# Reshaping a nanobody against the glycine cleavage H protein

The target is the glycine cleavage system H protein from Oligoflexia, and the binder is a nanobody of 124 residues. All structures and binding outcomes here are computed, not measured.

Target sequence: MPTSLPNELKYTKEHEWIRIEGDKASIGVTGFALEQLGDVVYIELPAIGSSLVAHKAFGTIESTKAVSELFSPATGKVVEINNAIVDAPESLVADAYHKGWLVKVEIAKQPEELMTADEYEKYISGAQ

Starting nanobody: EVQLLESGGGEVQPGGSLRLSCAASGFTLSDYPVSWYRQAPGKQREWVSTILRSGKTYYAESVKGRFTISRDNAKNTLYLQMSSLRAEDTAVYYCAKSNNRHEFTRDDENIDYWGQGTLVTVKP

Computed backbone of the complex, before any changes:
């Protein structure tokens, strides 16, 4: 991994990250996922006001060679969408963990079954 | 053991229709991206269509508007409804399972199981 995984994030097996700050959270995709996808050309996200359900698909990310579904780490309501990334999807790889957030949600309940950065690092090392 | 069994191929006139089926066993078909590929004689196998776990569908440009991928979760079966068939659609059609739950690649890099194939011949 060329970049360190932020320790304050939690991770999913489908390569999403979540940054939880009280009852609000940001959700994005990991650098590992972007590396596997290649050149990202399109991102489809739900509308503001949509309800996300933990472990259910909420959007897609497409590259020239692949399409990946985005699965929500948490249950909650979408309150913000990163239009800068939607408008310029190729920029996502430059900063997956900070500027590369995709949606912000109000969390309905604390999410479960999430990995720490150390757990996720071990997981993707076995997935190679 | 994962198995994929295609059926429904045959001979058809130009402009005709066929429905291909792929019976899956050893896994829940709706938990993975599943795809159709085809291989014409003397050509490389090419991607035709994929249905994702969410049910979203994707099609190669050459078949868009003419082919429809679908699945029946109760029967654990994938379908390809083909219409407006042309001579260039003649090929062996294969059902394929992604090796993961969230992503497919058009170049078959993520395919871990293939069916045996069913032949579609579009006659003059």
């Amino acid at each position: 991994m060329p970049t360190s995984l932020p320790n304050e994030l939690k991770y999913t097996k489908e390569h999403e990250w979540i940054r939880i700050e009280g009852d609000k959270a940001s959700i994005g995709v990991t650098g590992f996922a972007l590396e596997q996808l290649g050149d990202v050309v399109y991102i489809e996200l739900p509308a503001i006001g949509s309800s996300l359900v933990a472990h259910k698909a909420f959007g897609t990310i497409e590259s020239t060679k692949a399409v990946s579904e985005l699965f929500s780490p948490a249950t909650g309501k979408v309150v913000e969408i990163n239009n800068a990334i939607v408008d310029a999807p190729e920029s996502l790889v430059a900063d997956a963990y900070h500027k590369g957030w995709l949606v912000k949600v109000e969390i309905a309940k604390q999410p479960e079954e999430l990995m720490t950065a150390d757990e996720y690092e071990k997981y993707i090392s076995g997935a190679q | 053991e994962v198995q994929l069994l295609e059926s429904g191929g045959g001979e058809v006139q130009p402009g005709g229709s066929l429905r291909l089926s792929c019976a899956a066993s050893g896994f829940t078909l709706s938990d993975y991206p599943v795809s159709w590929y085809r291989q014409a004689p003397g050509k490389q196998r090419e991607w035709v269509s994929t249905i994702l776990r969410s049910g979203k569908t994707y099609y190669a440009e050459s078949v868009k508007g003419r082919f429809t991928i679908s699945r029946d979760n109760a029967k654990n079966t994938l379908y390809l409804q083909m219409s407006s068939l042309r001579a260039e659609d003649t090929a062996v059609y294969y059902c394929a399972k992604s090796n993961n739950r969230h992503e497919f690649t058009r170049d078959d890099e993520n395919i871990d199981y293939w069916g045996q194939g069913t032949l579609v011949t579009v006659k003059p």

Residues are numbered sequentially along each chain, not by an antibody scheme.

The starting design sits on the target through its CDR2 and CDR3 loops. In CDR3, H102, F104 and R106 pair backbone to backbone with target E69, V67 and K65, much as neighbouring strands do in a sheet. In CDR2, L52, R53 and S54 gather around target E69, K56 forms a salt bridge with target E44, and Y58 rests on target V67. This design is the first running best.

## 1. R101→P

Binder R101, in CDR3, only grazes target F71. With proline in its place, predicted affinity decreases.

P101 makes no lasting contact with the target. So small a loss explains little, but proline may constrain the backbone just before the paired stretch. Arginine stays.

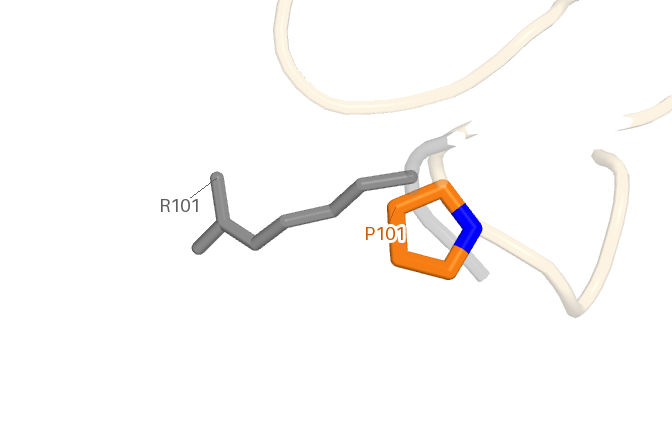
R101→P, with the old side chain gray and the new one orange; target residues, blue in close-ups, are too distant to appear here. Each close-up shows one of several predicted models, with close polar atoms joined by dashes; the discussion ignores those that don't recur across predictions.

## 2. S54→E

In CDR2, S54 hydrogen-bonds to target E69 through both backbone and side chain. The glutamate mutant is predicted to bind far more weakly.

E54 keeps the backbone bond and lies against target A57 and E69, but the side-chain bond is gone. Replacing a hydroxyl donor with a negative charge beside another glutamate is the likely cost. Serine is retained.

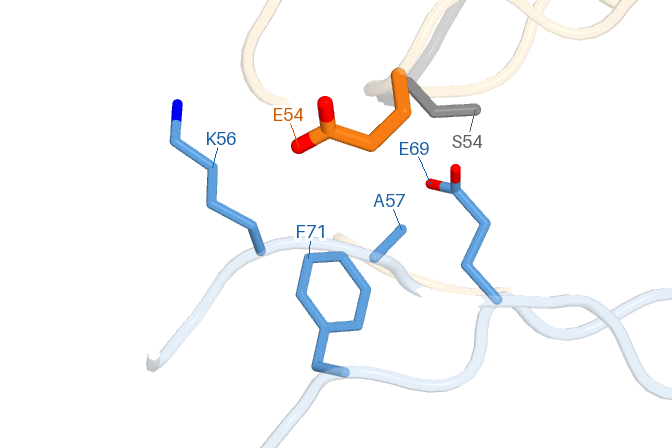
S54→E beside target K56, A57, E69 and F71.

## 3. E103→M

Binder E103 lies within the paired stretch of CDR3, against target A66 and S68. With methionine, the modelled interface improves.

M103 keeps those neighbours and also reaches Q36 and L37 on a target helix. A flexible, nonpolar side chain probably suits this partly hydrophobic patch better than a carboxylate, which is costly to shield from water. The mutant becomes the running best.

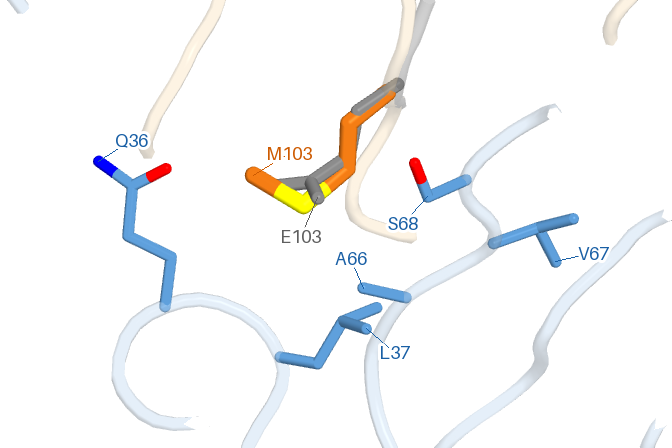
E103→M among target Q36, L37, A66, V67 and S68.

## 4. S54→L, Y58→H, F104→L and E109→K

Binder S54 hydrogen-bonds to target E69, Y58 and F104 lean on target V67, and E109 forms a salt bridge with target K65. Replacing all four makes predicted affinity decrease sharply.

The mutant cannot be placed reliably on the target, so its contacts are unknown. Losing a hydroxyl, changing the aromatic cover and putting lysine opposite lysine could each hurt, but their effects cannot be separated. None is kept.

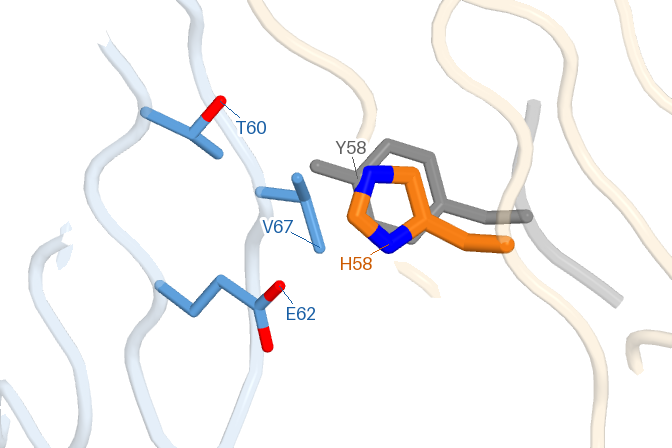
Y58→H with target T60, E62 and V67.

## 5. H102→N and F104→V

Alongside their backbone pairing, binder H102 touches target E14, H15 and F71, and binder F104 covers target V67. The modelled interface deteriorates in this mutant.

The pairing survives, and N102 adds a hydrogen bond to the backbone of target E14. However, N102 no longer touches target H15, and V104 loses the side-chain contact with V67. Thinner packing is a plausible cause, and both substitutions are dropped.

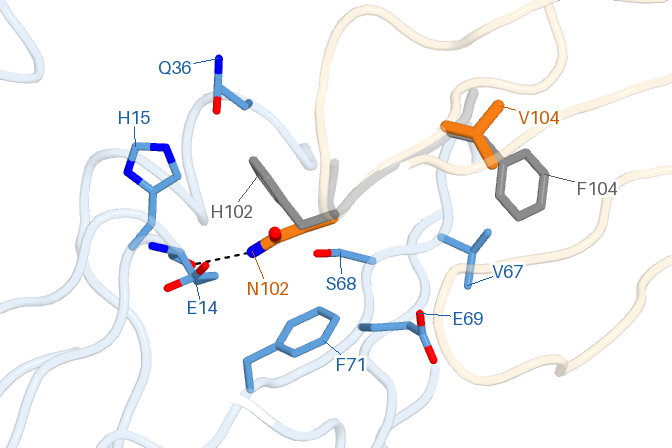
H102→N and F104→V near target E14, H15, V67, E69 and F71.

## 6. T105→W

Binder T105, in CDR3, brushes target K65 and A66. Predicted affinity decreases when it becomes tryptophan.

W105 lies against target Q36, K65 and A66, so the contacts alone do not explain the result. The large ring may be awkward for the loop to accommodate. Threonine stays.

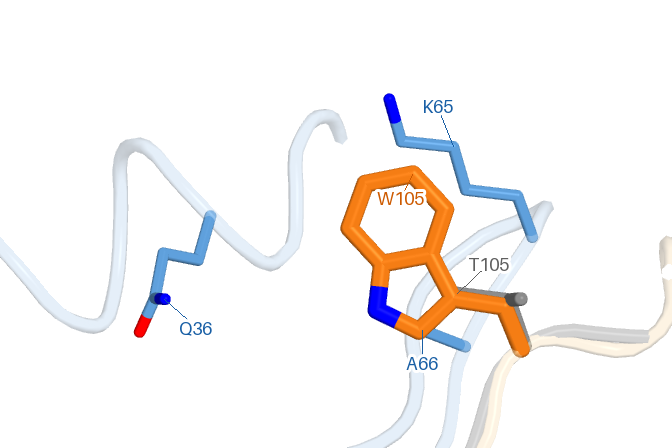
T105→W beside target Q36, K65 and A66.

## 7. L52→Y and F104→V

Binder L52 rests against target E69, and the ring of F104 against target V67. With both replaced, the nanobody is predicted to bind more weakly.

Y52 touches both target residues and hydrogen-bonds to the V67 backbone, while binder H102 gains a bond to target S68. V104 again keeps its backbone pairing but loses its packing. That echoes mutant 5 and suggests the ring matters, although tyrosine may share the blame. Neither substitution is carried forward.

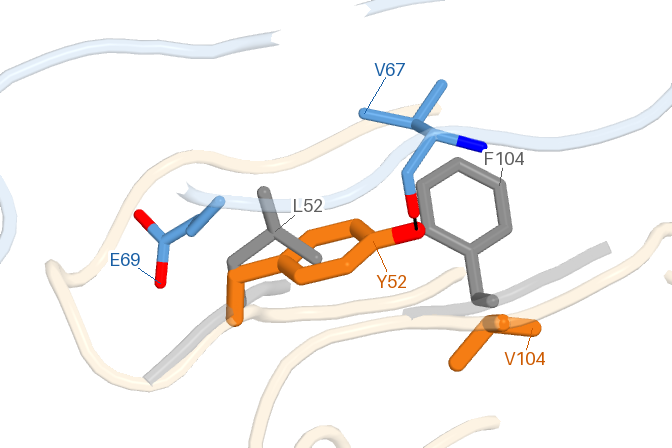
L52→Y and F104→V with target V67 and E69.

## 8. H102→S and R106→Y

These positions flank the paired stretch of CDR3. H102 touches target E14, H15 and F71, while R106 holds target K65 only through the backbone. Predicted affinity increases.

Both new residues preserve the pairing. S102 stays against target F71 and hydrogen-bonds to the E14 backbone, and Y106 adds packing against K65. Binder R53, N100 and R101 also gain contacts with target E14, Q36 and K13, respectively. Serine may let its neighbours settle closer, and tyrosine may suit the hydrocarbon stem of lysine. Either could be responsible, and both join the running best.

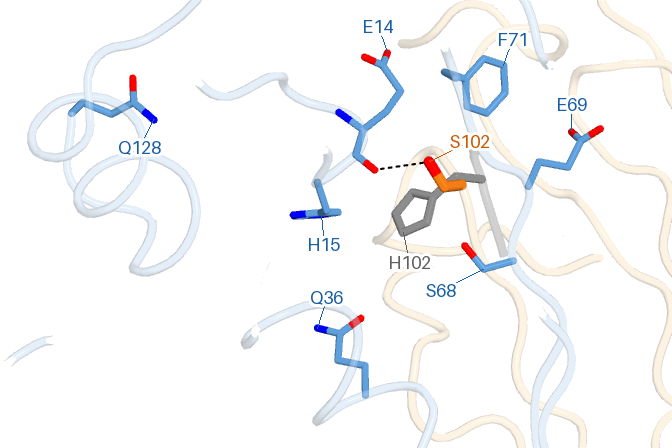
H102→S near target E14, H15, Q36, S68, E69 and F71.

## 9. N110→L

Further along CDR3, N110 makes only glancing contact with target Q36. Leucine leaves predicted affinity about the same.

L110 sits more fully against Q36, but this contact appears to be worth little. The running best keeps asparagine.

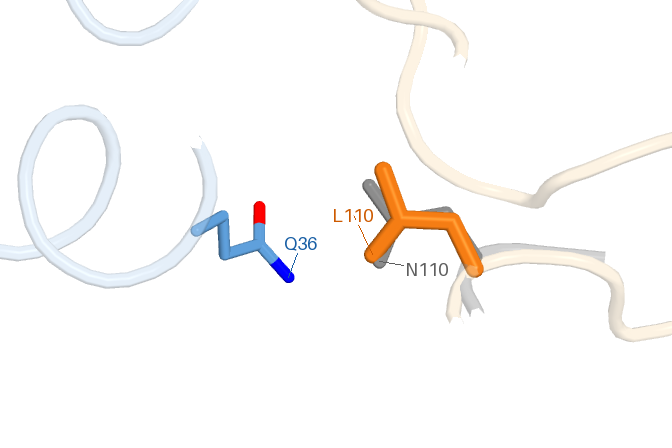
N110→L beside target Q36.

## 10. S102→F

Binder S102 bonds to the backbones of target E14 and E69 and touches F71. With phenylalanine there, the modelled interface deteriorates.

F102 keeps the E69 pairing, meets target H15 and F71, and makes a backbone bond to S68. The E14 bond disappears, as do the contacts that binder R53, N100 and R101 gained in mutant 8. The bulky ring probably holds these neighbours away from the target, so serine stays.

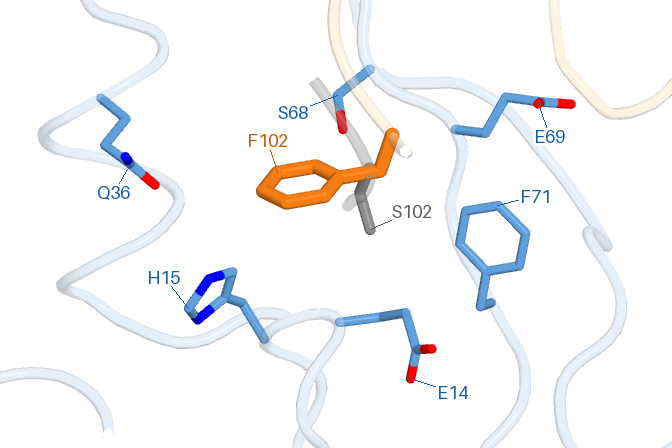
S102→F among target E14, H15, Q36, S68, E69 and F71.

## 11. L29→I, N99→K, N110→L and I111→V

L29 in CDR1 and N99 and I111 in CDR3 have no persistent target contact, and binder N110 just skims target Q36. The combined mutant is predicted to bind more tightly.

The contacts do not explain why. K99 grazes target A127, L110 grazes Q36, and I29 and V111 remain off the interface. Binder R101 and T105 even lose their packing against target K13 and A66. Loop shape or charge may be involved, but no single substitution can be credited. All four enter the running best.

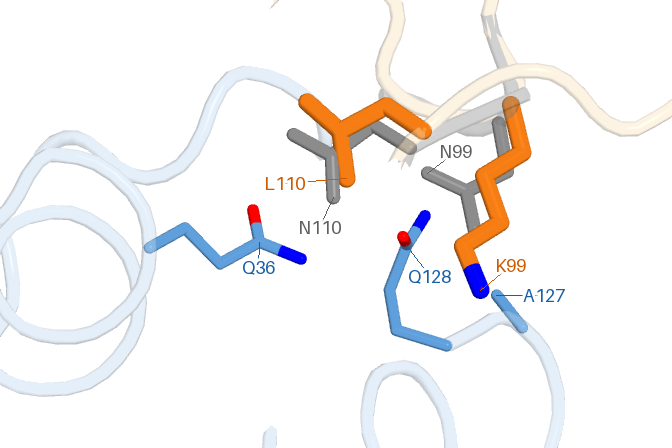
N99→K and N110→L with target Q36, A127 and Q128.

## 12. K99→A and S102→P

Binder K99 lightly touches target A127, while S102 pairs with target E69 and rests on F71. Predicted affinity is essentially unchanged in this mutant.

A99 has no stable contact. P102 keeps the pairing and touches target E14, H15 and F71, and binder R101 regains target K13. A compact proline seems tolerable here, though opposing effects could be cancelling. The running best stands.

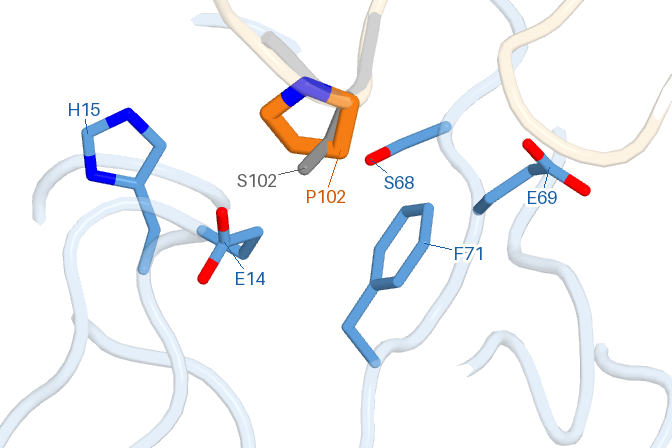
S102→P near target E14, H15, S68, E69 and F71.

## 13. L52→Y and E109→I

Binder L52 lies against target E69, and binder E109 pairs its charge with target K65. On replacing them, the modelled interface deteriorates badly.

Y52 again bonds to the backbone of target V67, and CDR3 gains some packing elsewhere, but I109 loses touch with the target. The missing salt bridge is a likely cause. Tyrosine at 52 also featured in mutant 7, so it may contribute. Both substitutions are discarded.

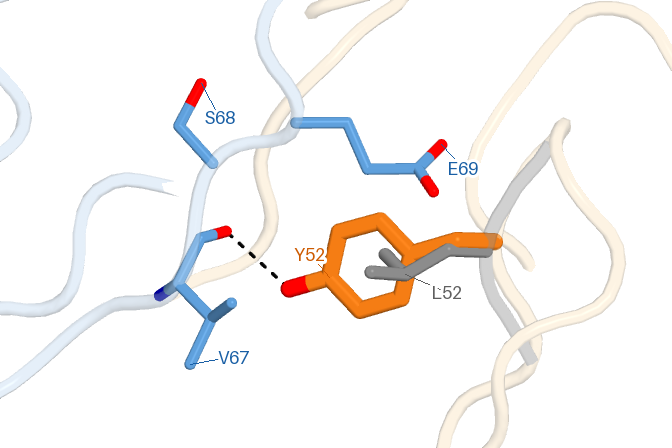
L52→Y beside target V67, S68 and E69.

## 14. L52→F, R53→T, N100→D and S102→G

In CDR2, L52 touches target E69, while R53 forms a salt bridge with target E14 and leans on F71. In CDR3, N100 hydrogen-bonds to target Q36, and S102 also meets F71. Together, the substitutions decrease predicted affinity.

F52 adds contact with target V67, T53 bonds to E69 and G102 bonds to S68. Against that, the salt bridge, the Q36 bond and these residues' hold on F71 vanish, along with the backbone bond from binder S54 to E69. The losses presumably outweigh the gains, and nothing is kept.

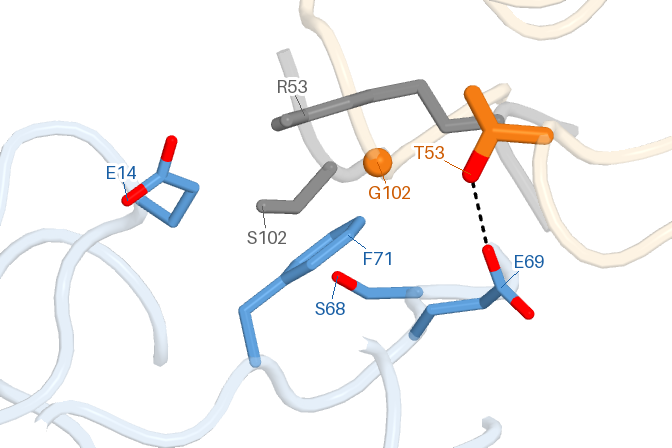
S102→G and R53→T with target E14, S68, E69 and F71.

## 15. Y58→N and S102→R

Binder Y58 covers target V67, and S102 sits by target E69 and F71. This mutant is predicted to bind more weakly.

R102 gains a salt bridge with target E16 and hydrogen bonds to E14, S68 and E69, while binder K56 and Y106 gain packing. But N58 scarcely reaches V67, and binder N100 loses its bond to target Q36, as in mutant 10. Lost aromatic cover, bulk at 102, or both may be responsible. The running best is unchanged.

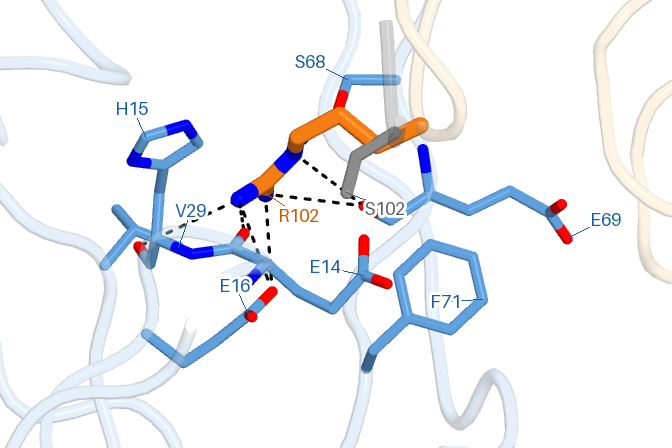
S102→R among target E14, H15, E16, S68, E69 and F71.

## 16. L52→K and M103→I

Binder L52 touches target E69, while M103 nestles among target A33, Q36, L37, A66 and S68. Predicted affinity decreases steeply with this pair of substitutions.

K52 lies against target V67 and E69 without forming a salt bridge. I103 keeps target A33, L37 and S68 but loses Q36 and A66. The shorter, branched side chain may fill the patch less well, and the lysine may carry a poorly compensated charge. Neither is adopted.

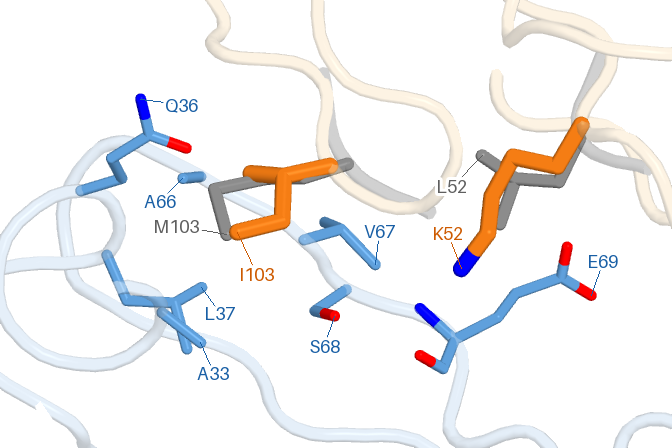
M103→I and L52→K with target A33, Q36, L37, A66, V67, S68 and E69.

## The final design

The overall best is mutant 11, which carries L29→I, N99→K, H102→S, E103→M, R106→Y, N110→L and I111→V. It is predicted to bind far more tightly than the starting design, and its interface is modelled with confidence.

Final nanobody: EVQLLESGGGEVQPGGSLRLSCAASGFTISDYPVSWYRQAPGKQREWVSTILRSGKTYYAESVKGRFTISRDNAKNTLYLQMSSLRAEDTAVYYCAKSKNRSMFTYDDELVDYWGQGTLVTVKP

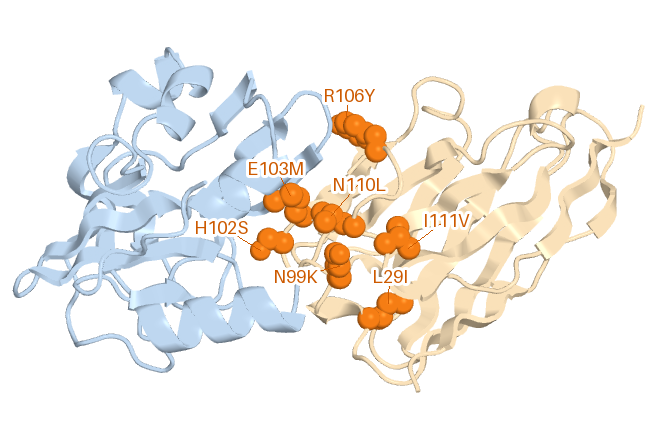
The final complex, with the target pale blue, the binder pale orange and the side chains that differ from the start as orange spheres.

## What this target wants from a binder

The predictions favor a CDR3 whose backbone at 102, 104 and 106 pairs with target E69, V67 and K65. Along that stretch, they favor a compact residue such as serine at 102 and a long, flexible, nonpolar methionine at 103, reaching the helix around target L37. Single substitutions support both preferences. Aromatic rings at binder 58 and 104 over target V67, and at 106 against target K65, also appear useful, though that evidence comes from combined mutants.

Around this core, the favored design keeps leucine at 52 and a small hydrogen-bond donor at 54 beside target E69, with N100 bonding to target Q36. It also matches charges: binder R53 and R101 with target E14, binder K56 with target E44, and binder E109 with target K65.

The predictions argue against acidic side chains at 54 or 103, proline at 101, bulky rings at 102 or 105, and probably against giving up the charge at 109. Extra contacts alone are a poor guide, since several mutants gain them while predicted affinity decreases.